Engineer: The target is a virulence factor domain-containing protein from Chloroflexota, possibly just one domain of it: MTKVQIISWRDIPVQVRVKNGRFRQSQKLSSRFQQTVYRAAYRDKAIYGDAYREEWTLSKWQGREGEGGDVLTAVSAELEAAYNDERLDQLARNKGYEPHDN

The starting antibody Fv, numbered sequentially along each chain, is: VH: EVQLEQSGAELMKPGASVKISCKATGYLSKLKSFEWIKQRPGHSLEWIGEINSKTQLVYYNEKVKGKVTFTADASSNTAYMQLSSLTSEDSAVYYCARVLNGVLYWGQGTTLTVSS VL: DIELTQSPATLSVTPGDSVSLSCRASQSVDTLLHWYQQKSHESPRLLIKYASTLVSGIPSRFSGSGSGTDFTLSINSVETEDFGVYFCQQNMGGSFTFGGGTKLDIK

Structure prediction before any mutation:
Amino acid sequence: MTKVQIISWRDIPVQVRVKNGRFRQSQKLSSRFQQTVYRAAYRDKAIYGDAYREEWTLSKWQGREGEGGDVLTAVSAELEAAYNDERLDQLARNKGYEPHDN
Amino acid sequence: EVQLEQSGAELMKPGASVKISCKATGYLSKLKSFEWIKQRPGHSLEWIGEINSKTQLVYYNEKVKGKVTFTADASSNTAYMQLSSLTSEDSAVYYCARVLNGVLYWGQGTTLTVSS
Amino acid sequence: DIELTQSPATLSVTPGDSVSLSCRASQSVDTLLHWYQQKSHESPRLLIKYASTLVSGIPSRFSGSGSGTDFTLSINSVETEDFGVYFCQQNMGGSFTFGGGTKLDIK
């Protein structure tokens, strides 16, 4: 069983990691995700303080059936599809947070 | 009081590899990102990149791609920079630094000399 | 990357002179521009943060101004301990770049 972890800045994913036994691999999402992080950090003035470097988070490792490389590709594609440009724009405008229960 | 302590000077031959360490203590030990900066003699400072010891996320400046590898040990608050396939162009002072309140706080530097 | 261009490359002055050092960014860095002094064999020393904020413990003869792309470090009545190299540094967008430096020499 492959384990999957997502690296994010606040609610914006940027990288997927997989592990399966000794197999370890990671993949950065497309550049529009990191660009969204920059936009959100600038809007929140996080780049003036410590928040930009200190608010990176790790998801829990979660199991997924399949080979490590195939799982990495599949999860990455799912995130690309789930985070369309409109959703990323909303994240950037909301300082990197989903517009949700506060 | 030294809050970023780097390993000592290194004299290396071309083609070798070297690993430079940087340990954070005091208030700086609570931060998660380490920055690395290169300064060749008579040249300005050049940011090499960074590592987040919490996430292990690395960034390398494109100019040093393939030359450097960052690692970090969060339990000892220590970051490492390995330089490979050394040439005379790698002779420099290498600084580690951390960002606190948006500005850099610097280690004492590690001098690397690569000579035949 | 955002390029920082410092001028002049070298200033030769007599103690007591007042000087201005220039740093120009290739694109706006807002106020995310910092000034450092570096003496031989030493780590850089922060003088001015966020374009104009004097760091605690730095003599008041140092000042900074500017925003966007054009920034100035001023030293009113240079003292002998002020000789060395001065760098500007930006951190817009999470990356760092440094100017080429201005060397302040005694005449």

Where does it sit?

Analyst: Across the target's helical residues, including Tyr42, Tyr48, Asp50, Arg53 and Glu54, and the strands bearing Ile7, Arg17 and Trp56. The light chain covers the tyrosines, while the heavy chain meets the charged residues and the strands. Every structure and outcome here is computed, with no measured binding behind it.

Engineer: The first round puts arginine in place of heavy Lys32, which rests against target Glu54 and hydrogen-bonds to it through the backbone. Is that positive, negative or null for affinity?

Analyst: Strongly negative, by prediction. No reliable binding arrangement emerges. The charge is conserved, so arginine's broader tip may be the difficulty.

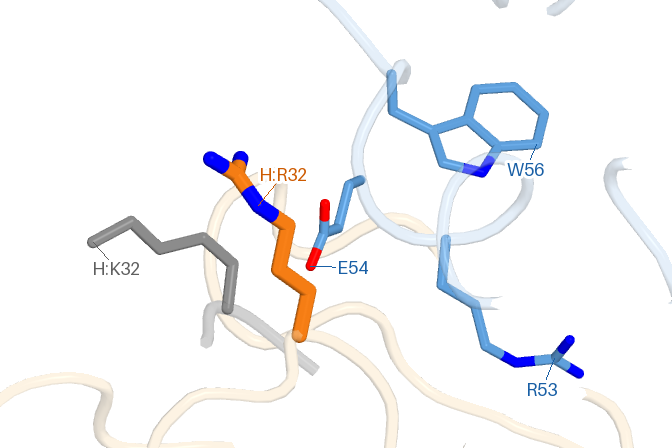
Arginine in place of heavy Lys32, with the old side chain gray, the new one orange, and target Arg53, Glu54 and Trp56 blue. Dashes in these pictures mark polar contacts in a single prediction; the description keeps to bonds found in a majority of the models.

Engineer: Take glutamate in place of heavy Thr55, which lies against target Trp56 and Leu58 and makes a backbone hydrogen bond to target Arg17. Keep it or drop it?

Analyst: Drop it; predicted binding suffers badly, and the placement becomes uncertain. Burying a charge against those nonpolar side chains is probably costly, even with an arginine nearby.

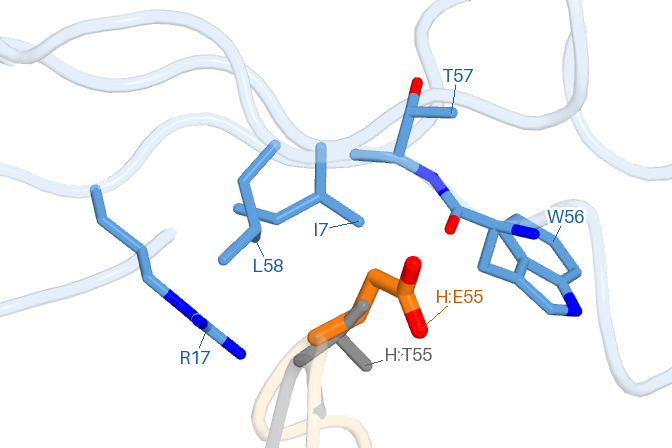
Glutamate in place of heavy Thr55, overlaid on the earlier pose beside target Arg17, Trp56 and Leu58.

Engineer: Now proline in place of heavy Lys32, histidine in place of heavy Ser33 and isoleucine in place of light Leu32. The originals touch, respectively, target Glu54, Arg53, and Ile47 with Tyr48. Is this a gain-of-binding variant?

Analyst: No, it is predicted to lose heavily, with no dependable pose. Proline restricts the backbone and histidine needs more room than serine, but no single change can be blamed.

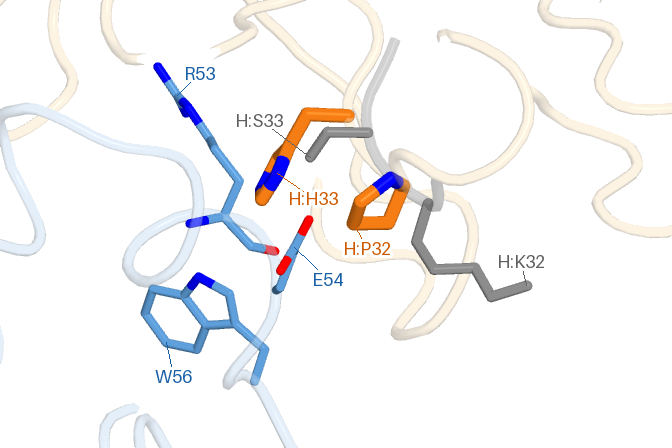
Proline and histidine in place of heavy Lys32 and Ser33, near target Arg53, Glu54 and Trp56.

Engineer: Does binding get worse or better with lysine in place of heavy Leu31, which only grazes target Glu54?

Analyst: Better, the prediction says, and this becomes the current lead. Lysine forms a salt bridge with target Asp50 and lies along Glu54, while heavy Ser33 gains a backbone hydrogen bond to that glutamate. A long, positive side chain seems well suited to this acidic patch.

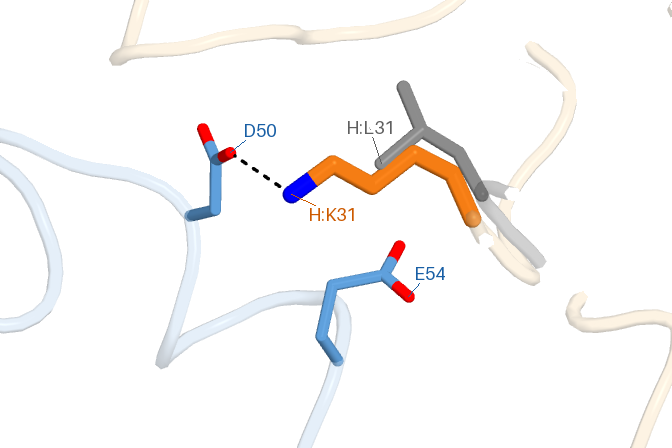
Lysine in place of heavy Leu31, with target Asp50 and Glu54.

Engineer: How would you rate phenylalanine in place of light Leu32, which sits against target Tyr48?

Analyst: Null for predicted affinity, so the current lead stays. The ring also meets Tyr48, and light Met92 and heavy Leu57 gain packing. However, light Asp30 and Tyr50 lose their hydrogen bonds to that target tyrosine, and the effects may cancel.

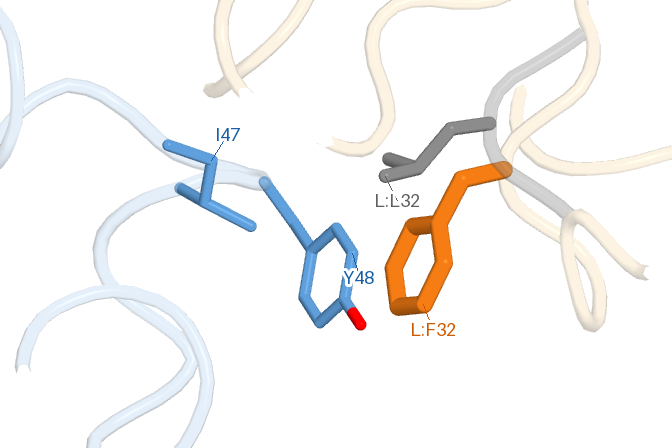
Phenylalanine in place of light Leu32, with target Ile47 and Tyr48.

Engineer: This round has valine in place of heavy Thr55, tyrosine in place of heavy Leu100 and glycine in place of light Asp30. The threonine contacts target Ile7, Arg17, Trp56 and Leu58, the leucine skims target Asp50, and the aspartate hydrogen-bonds to target Tyr42 and Tyr48. Keep or drop?

Analyst: Keep it; modelled binding improves, and all three enter the current lead. Valine retains threonine's contacts and adds target Thr57. Tyrosine hardly reaches Asp50, and glycine makes no lasting contact. Nearby, heavy Asn52 settles against target Trp56, and heavy Ser33 trades its contact with target Arg53 for another hydrogen bond to Glu54. This round alone cannot assign the credit.

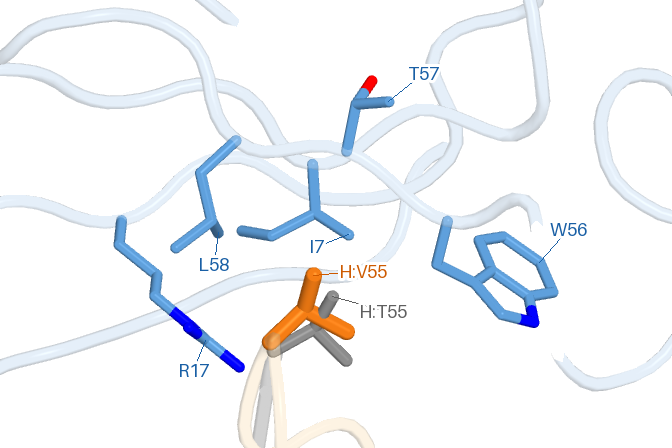
Valine in place of heavy Thr55, with target Ile7, Arg17, Trp56, Thr57 and Leu58.

Engineer: Would aspartate back in place of light Gly30, which holds nothing steadily, count as a gain of binding?

Analyst: Yes, it gains in predicted binding and joins the current lead. The hydrogen bonds to target Tyr42 and Tyr48 return, as suits a carboxylate facing tyrosine hydroxyls. The previous round apparently succeeded despite the glycine.

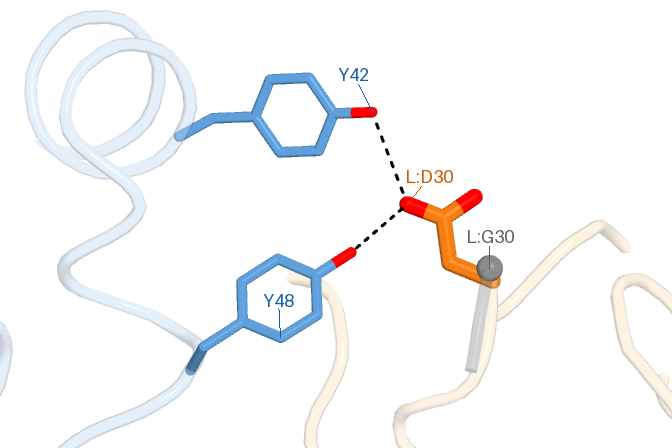
Aspartate in place of light Gly30, with target Tyr42 and Tyr48.

Engineer: And threonine back in place of heavy Val55, which nestles among target Ile7, Trp56, Thr57 and Leu58: worse or better?

Analyst: Worse, most likely, so valine stays. Threonine keeps the backbone bond to target Arg17 but loses Thr57, and heavy Asn52 slips off target Trp56. The two residues have similar shapes, which suggests this largely nonpolar spot prefers a methyl to a hydroxyl. That fits glutamate's poor showing too.

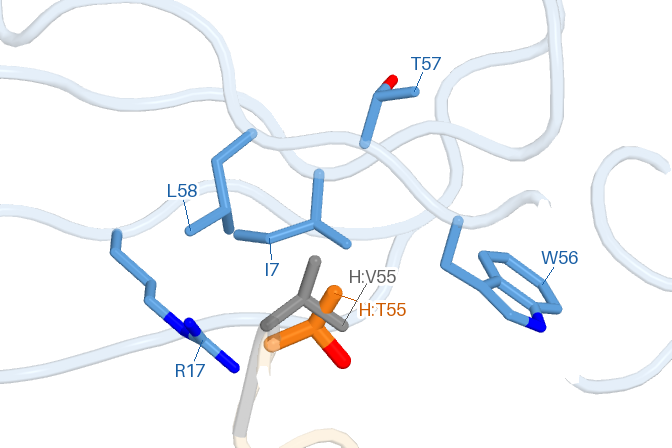
Threonine in place of heavy Val55, with target Ile7, Arg17, Trp56, Thr57 and Leu58.

Engineer: Rate serine in place of heavy Lys31, which salt-bridges to target Asp50 and leans on Glu54.

Analyst: Negative, as modelled. Serine keeps no stable contact, and heavy Lys32 and Ser33 lose their hydrogen bonds to target Glu54. Since leucine also trails lysine, reach and charge together probably anchor this loop.

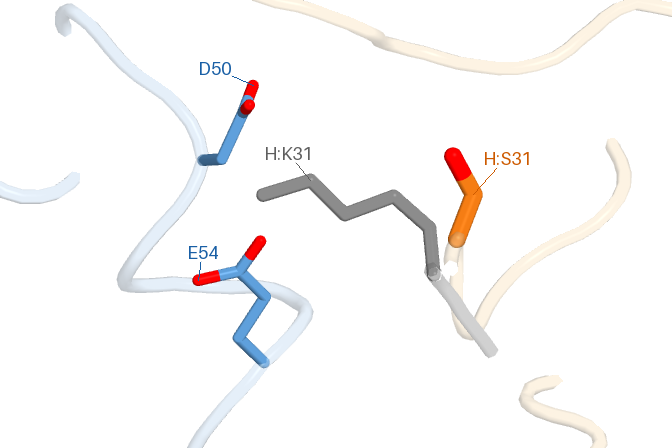
Serine in place of heavy Lys31, with target Asp50 and Glu54.

Engineer: On the light chain, take tryptophan in place of Asp30, asparagine in place of Tyr50 and tyrosine in place of Gly93. The aspartate bonds to target Tyr42 and Tyr48, the original tyrosine rests on target Tyr48 and bonds to its backbone, and the glycine brushes target Tyr38. Would you keep them?

Analyst: Drop them; binding is expected to suffer. Tryptophan lies against target Lys45 and Tyr48, asparagine scarcely reaches Tyr48, and the new tyrosine meets target Tyr42. Light Thr31 picks up a bond to target Tyr48, but the added contacts seem not to repay the lost ones. Each change's share is unclear.

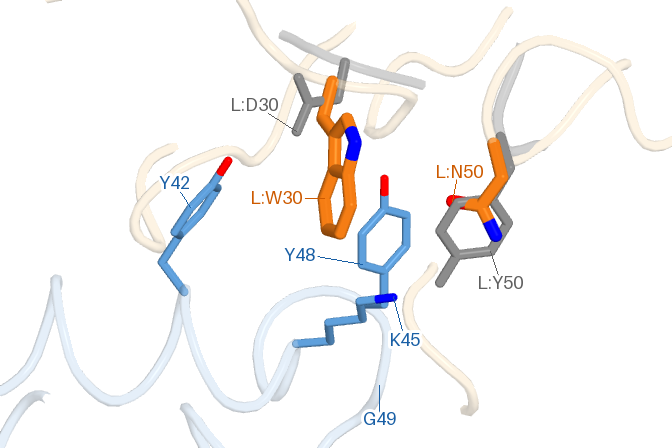
Tryptophan and asparagine in place of light Asp30 and Tyr50, with target Tyr42, Lys45 and Tyr48.

Engineer: Is phenylalanine in place of heavy Tyr59, which just reaches target Lys28, a gain-of-binding variant?

Analyst: No, predicted binding is about level, and the current lead stands. The ring now touches target Gln34 and Trp56 without clear benefit, so the hydroxyl appears to matter little.

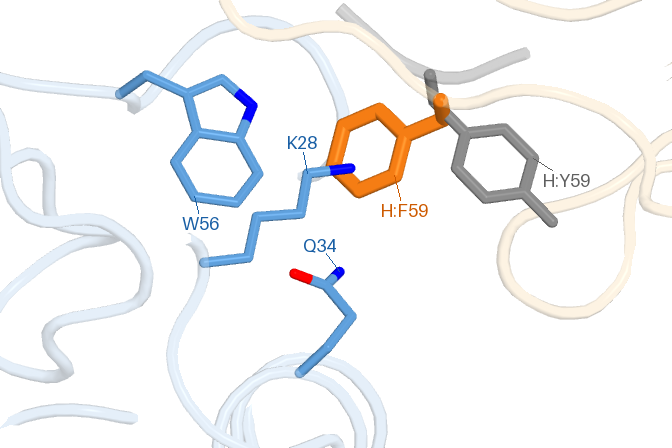
Phenylalanine in place of heavy Tyr59, with target Lys28, Gln34 and Trp56.

Engineer: Heavy Ser33 hydrogen-bonds to target Glu54 through both backbone and side chain. Worse or better with arginine in its place?

Analyst: Much worse, most likely, with no trustworthy pose. Despite the acidic patch, arginine may be too large here, or too close to target Arg53. Crowding would also fit the earlier variant containing histidine.

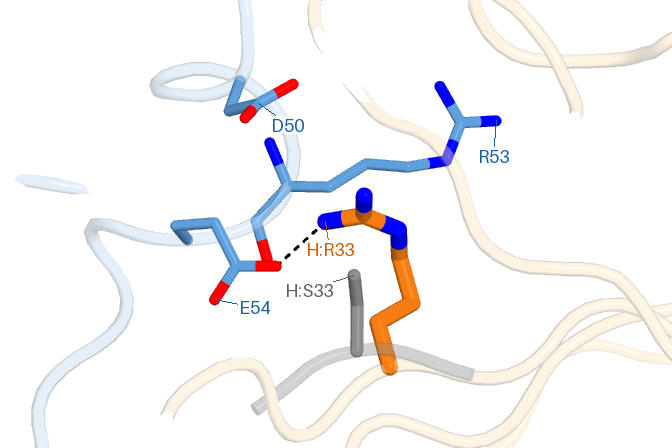
Arginine in place of heavy Ser33, with target Asp50, Arg53 and Glu54.

Engineer: What rating goes to tryptophan in place of light Gly93, which has only slight contact with target Tyr38?

Analyst: Negative, by prediction. The ring lies against target Tyr38 and Tyr42, but light Asp30 loses its bond to target Tyr48, and heavy Val58 its backbone bond to target Lys28. Bulk here may nudge the antibody out of position, and the variant with tyrosine here also fell short.

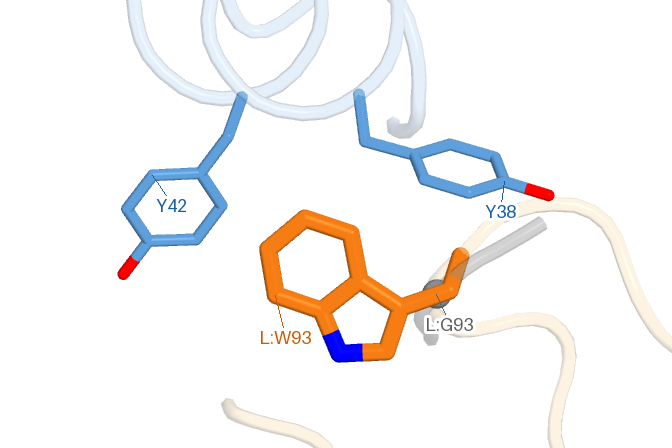
Tryptophan in place of light Gly93, with target Tyr38 and Tyr42.

Engineer: Keep or drop tryptophan in place of heavy Asn52, which bonds to the backbone of target Arg53 and touches Trp56?

Analyst: Drop it; computed binding falls sharply. Tryptophan keeps both contacts and adds packing on Arg53. Around target Glu54, heavy Ser33 loses its hydrogen bonds while heavy Lys31 and Lys32 form new polar contacts. The ring may displace that loop, though the contacts don't explain so large a loss.

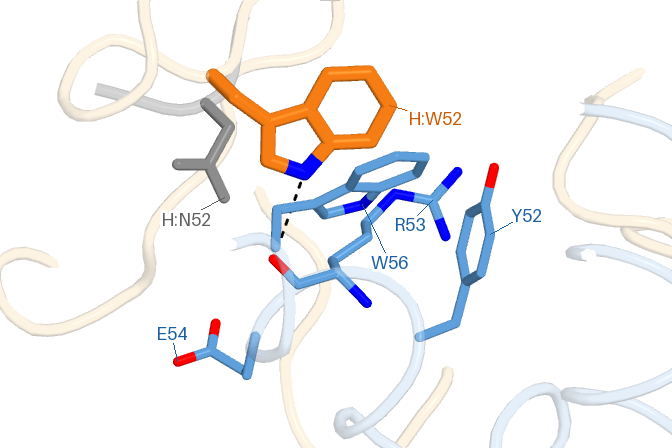
Tryptophan in place of heavy Asn52, with target Tyr52, Arg53, Glu54 and Trp56.

Engineer: On the heavy chain, consider serine in place of Asn52, isoleucine in place of Val55 and proline in place of Leu57. All three originals touch target Trp56, and the leucine also meets target Gln15. Does this gain binding?

Analyst: No, a large loss is predicted, and no convincing complex forms. Serine shortens a hydrogen-bonding side chain, isoleucine adds bulk and proline constrains the loop. Any of them could be responsible.

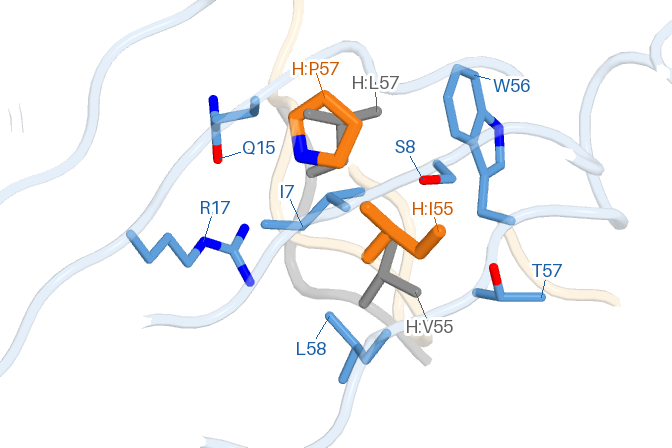
Isoleucine and proline in place of heavy Val55 and Leu57, overlaid on the earlier pose near target Ile7, Gln15, Trp56 and Leu58.

Engineer: Take aspartate in place of heavy Glu50, phenylalanine in place of heavy Gly102 and isoleucine in place of light Gly94. The glutamate salt-bridges to target Arg53, and the glycines make backbone bonds to target Asp50 and Arg53, respectively. Worse or better?

Analyst: Far worse, in the prediction, although those interactions survive. Phenylalanine adds contact with target Tyr48 and Gly49, and isoleucine with target Tyr38, Ile47 and Tyr52. Bonds to target Tyr42 and Lys28 disappear elsewhere. Replacing the glycines may strain the loops, but the contacts leave the size of the drop unexplained, and no change is isolated.

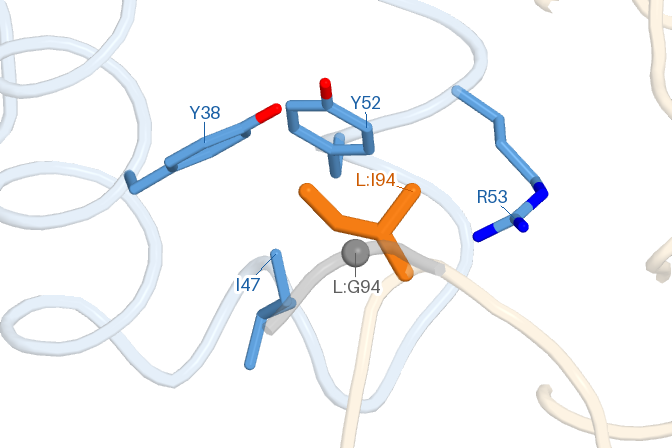
Isoleucine in place of light Gly94, with target Tyr38, Ile47, Tyr52 and Arg53.

Engineer: Which design comes out best overall?

Analyst: The current lead, carrying heavy Lys31, Val55 and Tyr100, with light Asp30 restored. It is predicted to bind far better than the start, with a confidently modelled interface, though heavy Tyr100's own contribution is unknown. Its sequence is: VH: EVQLEQSGAELMKPGASVKISCKATGYLSKKKSFEWIKQRPGHSLEWIGEINSKVQLVYYNEKVKGKVTFTADASSNTAYMQLSSLTSEDSAVYYCARVYNGVLYWGQGTTLTVSS VL: DIELTQSPATLSVTPGDSVSLSCRASQSVDTLLHWYQQKSHESPRLLIKYASTLVSGIPSRFSGSGSGTDFTLSINSVETEDFGVYFCQQNMGGSFTFGGGTKLDIK

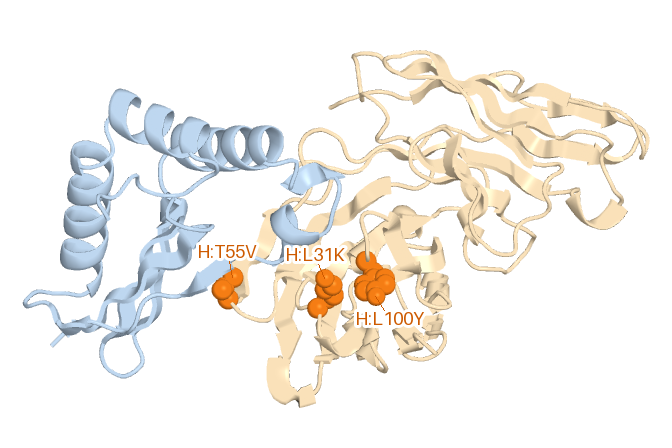
The whole final complex, with the target pale blue, the binder pale orange and side chains differing from the start as orange spheres.

Engineer: So what does this target want from a binder?

Analyst: The predictions favor a long, positive side chain at heavy 31 for target Asp50 and Glu54, a compact nonpolar one at heavy 55 against target Ile7, Trp56 and Leu58, and aspartate at light 30 for target Tyr42 and Tyr48. The best design also holds target Arg53 with heavy Glu35 and Glu50, and target Asp50 with the backbone of heavy Asn101 and Gly102.

They favor keeping heavy Lys32, Ser33 and Asn52, and avoiding glutamate at heavy 55 or a bulky ring at light 93. Phenylalanine is tolerated at light 32 and heavy 59, but extra packing that comes at the cost of established hydrogen bonds repeatedly fails to raise predicted affinity.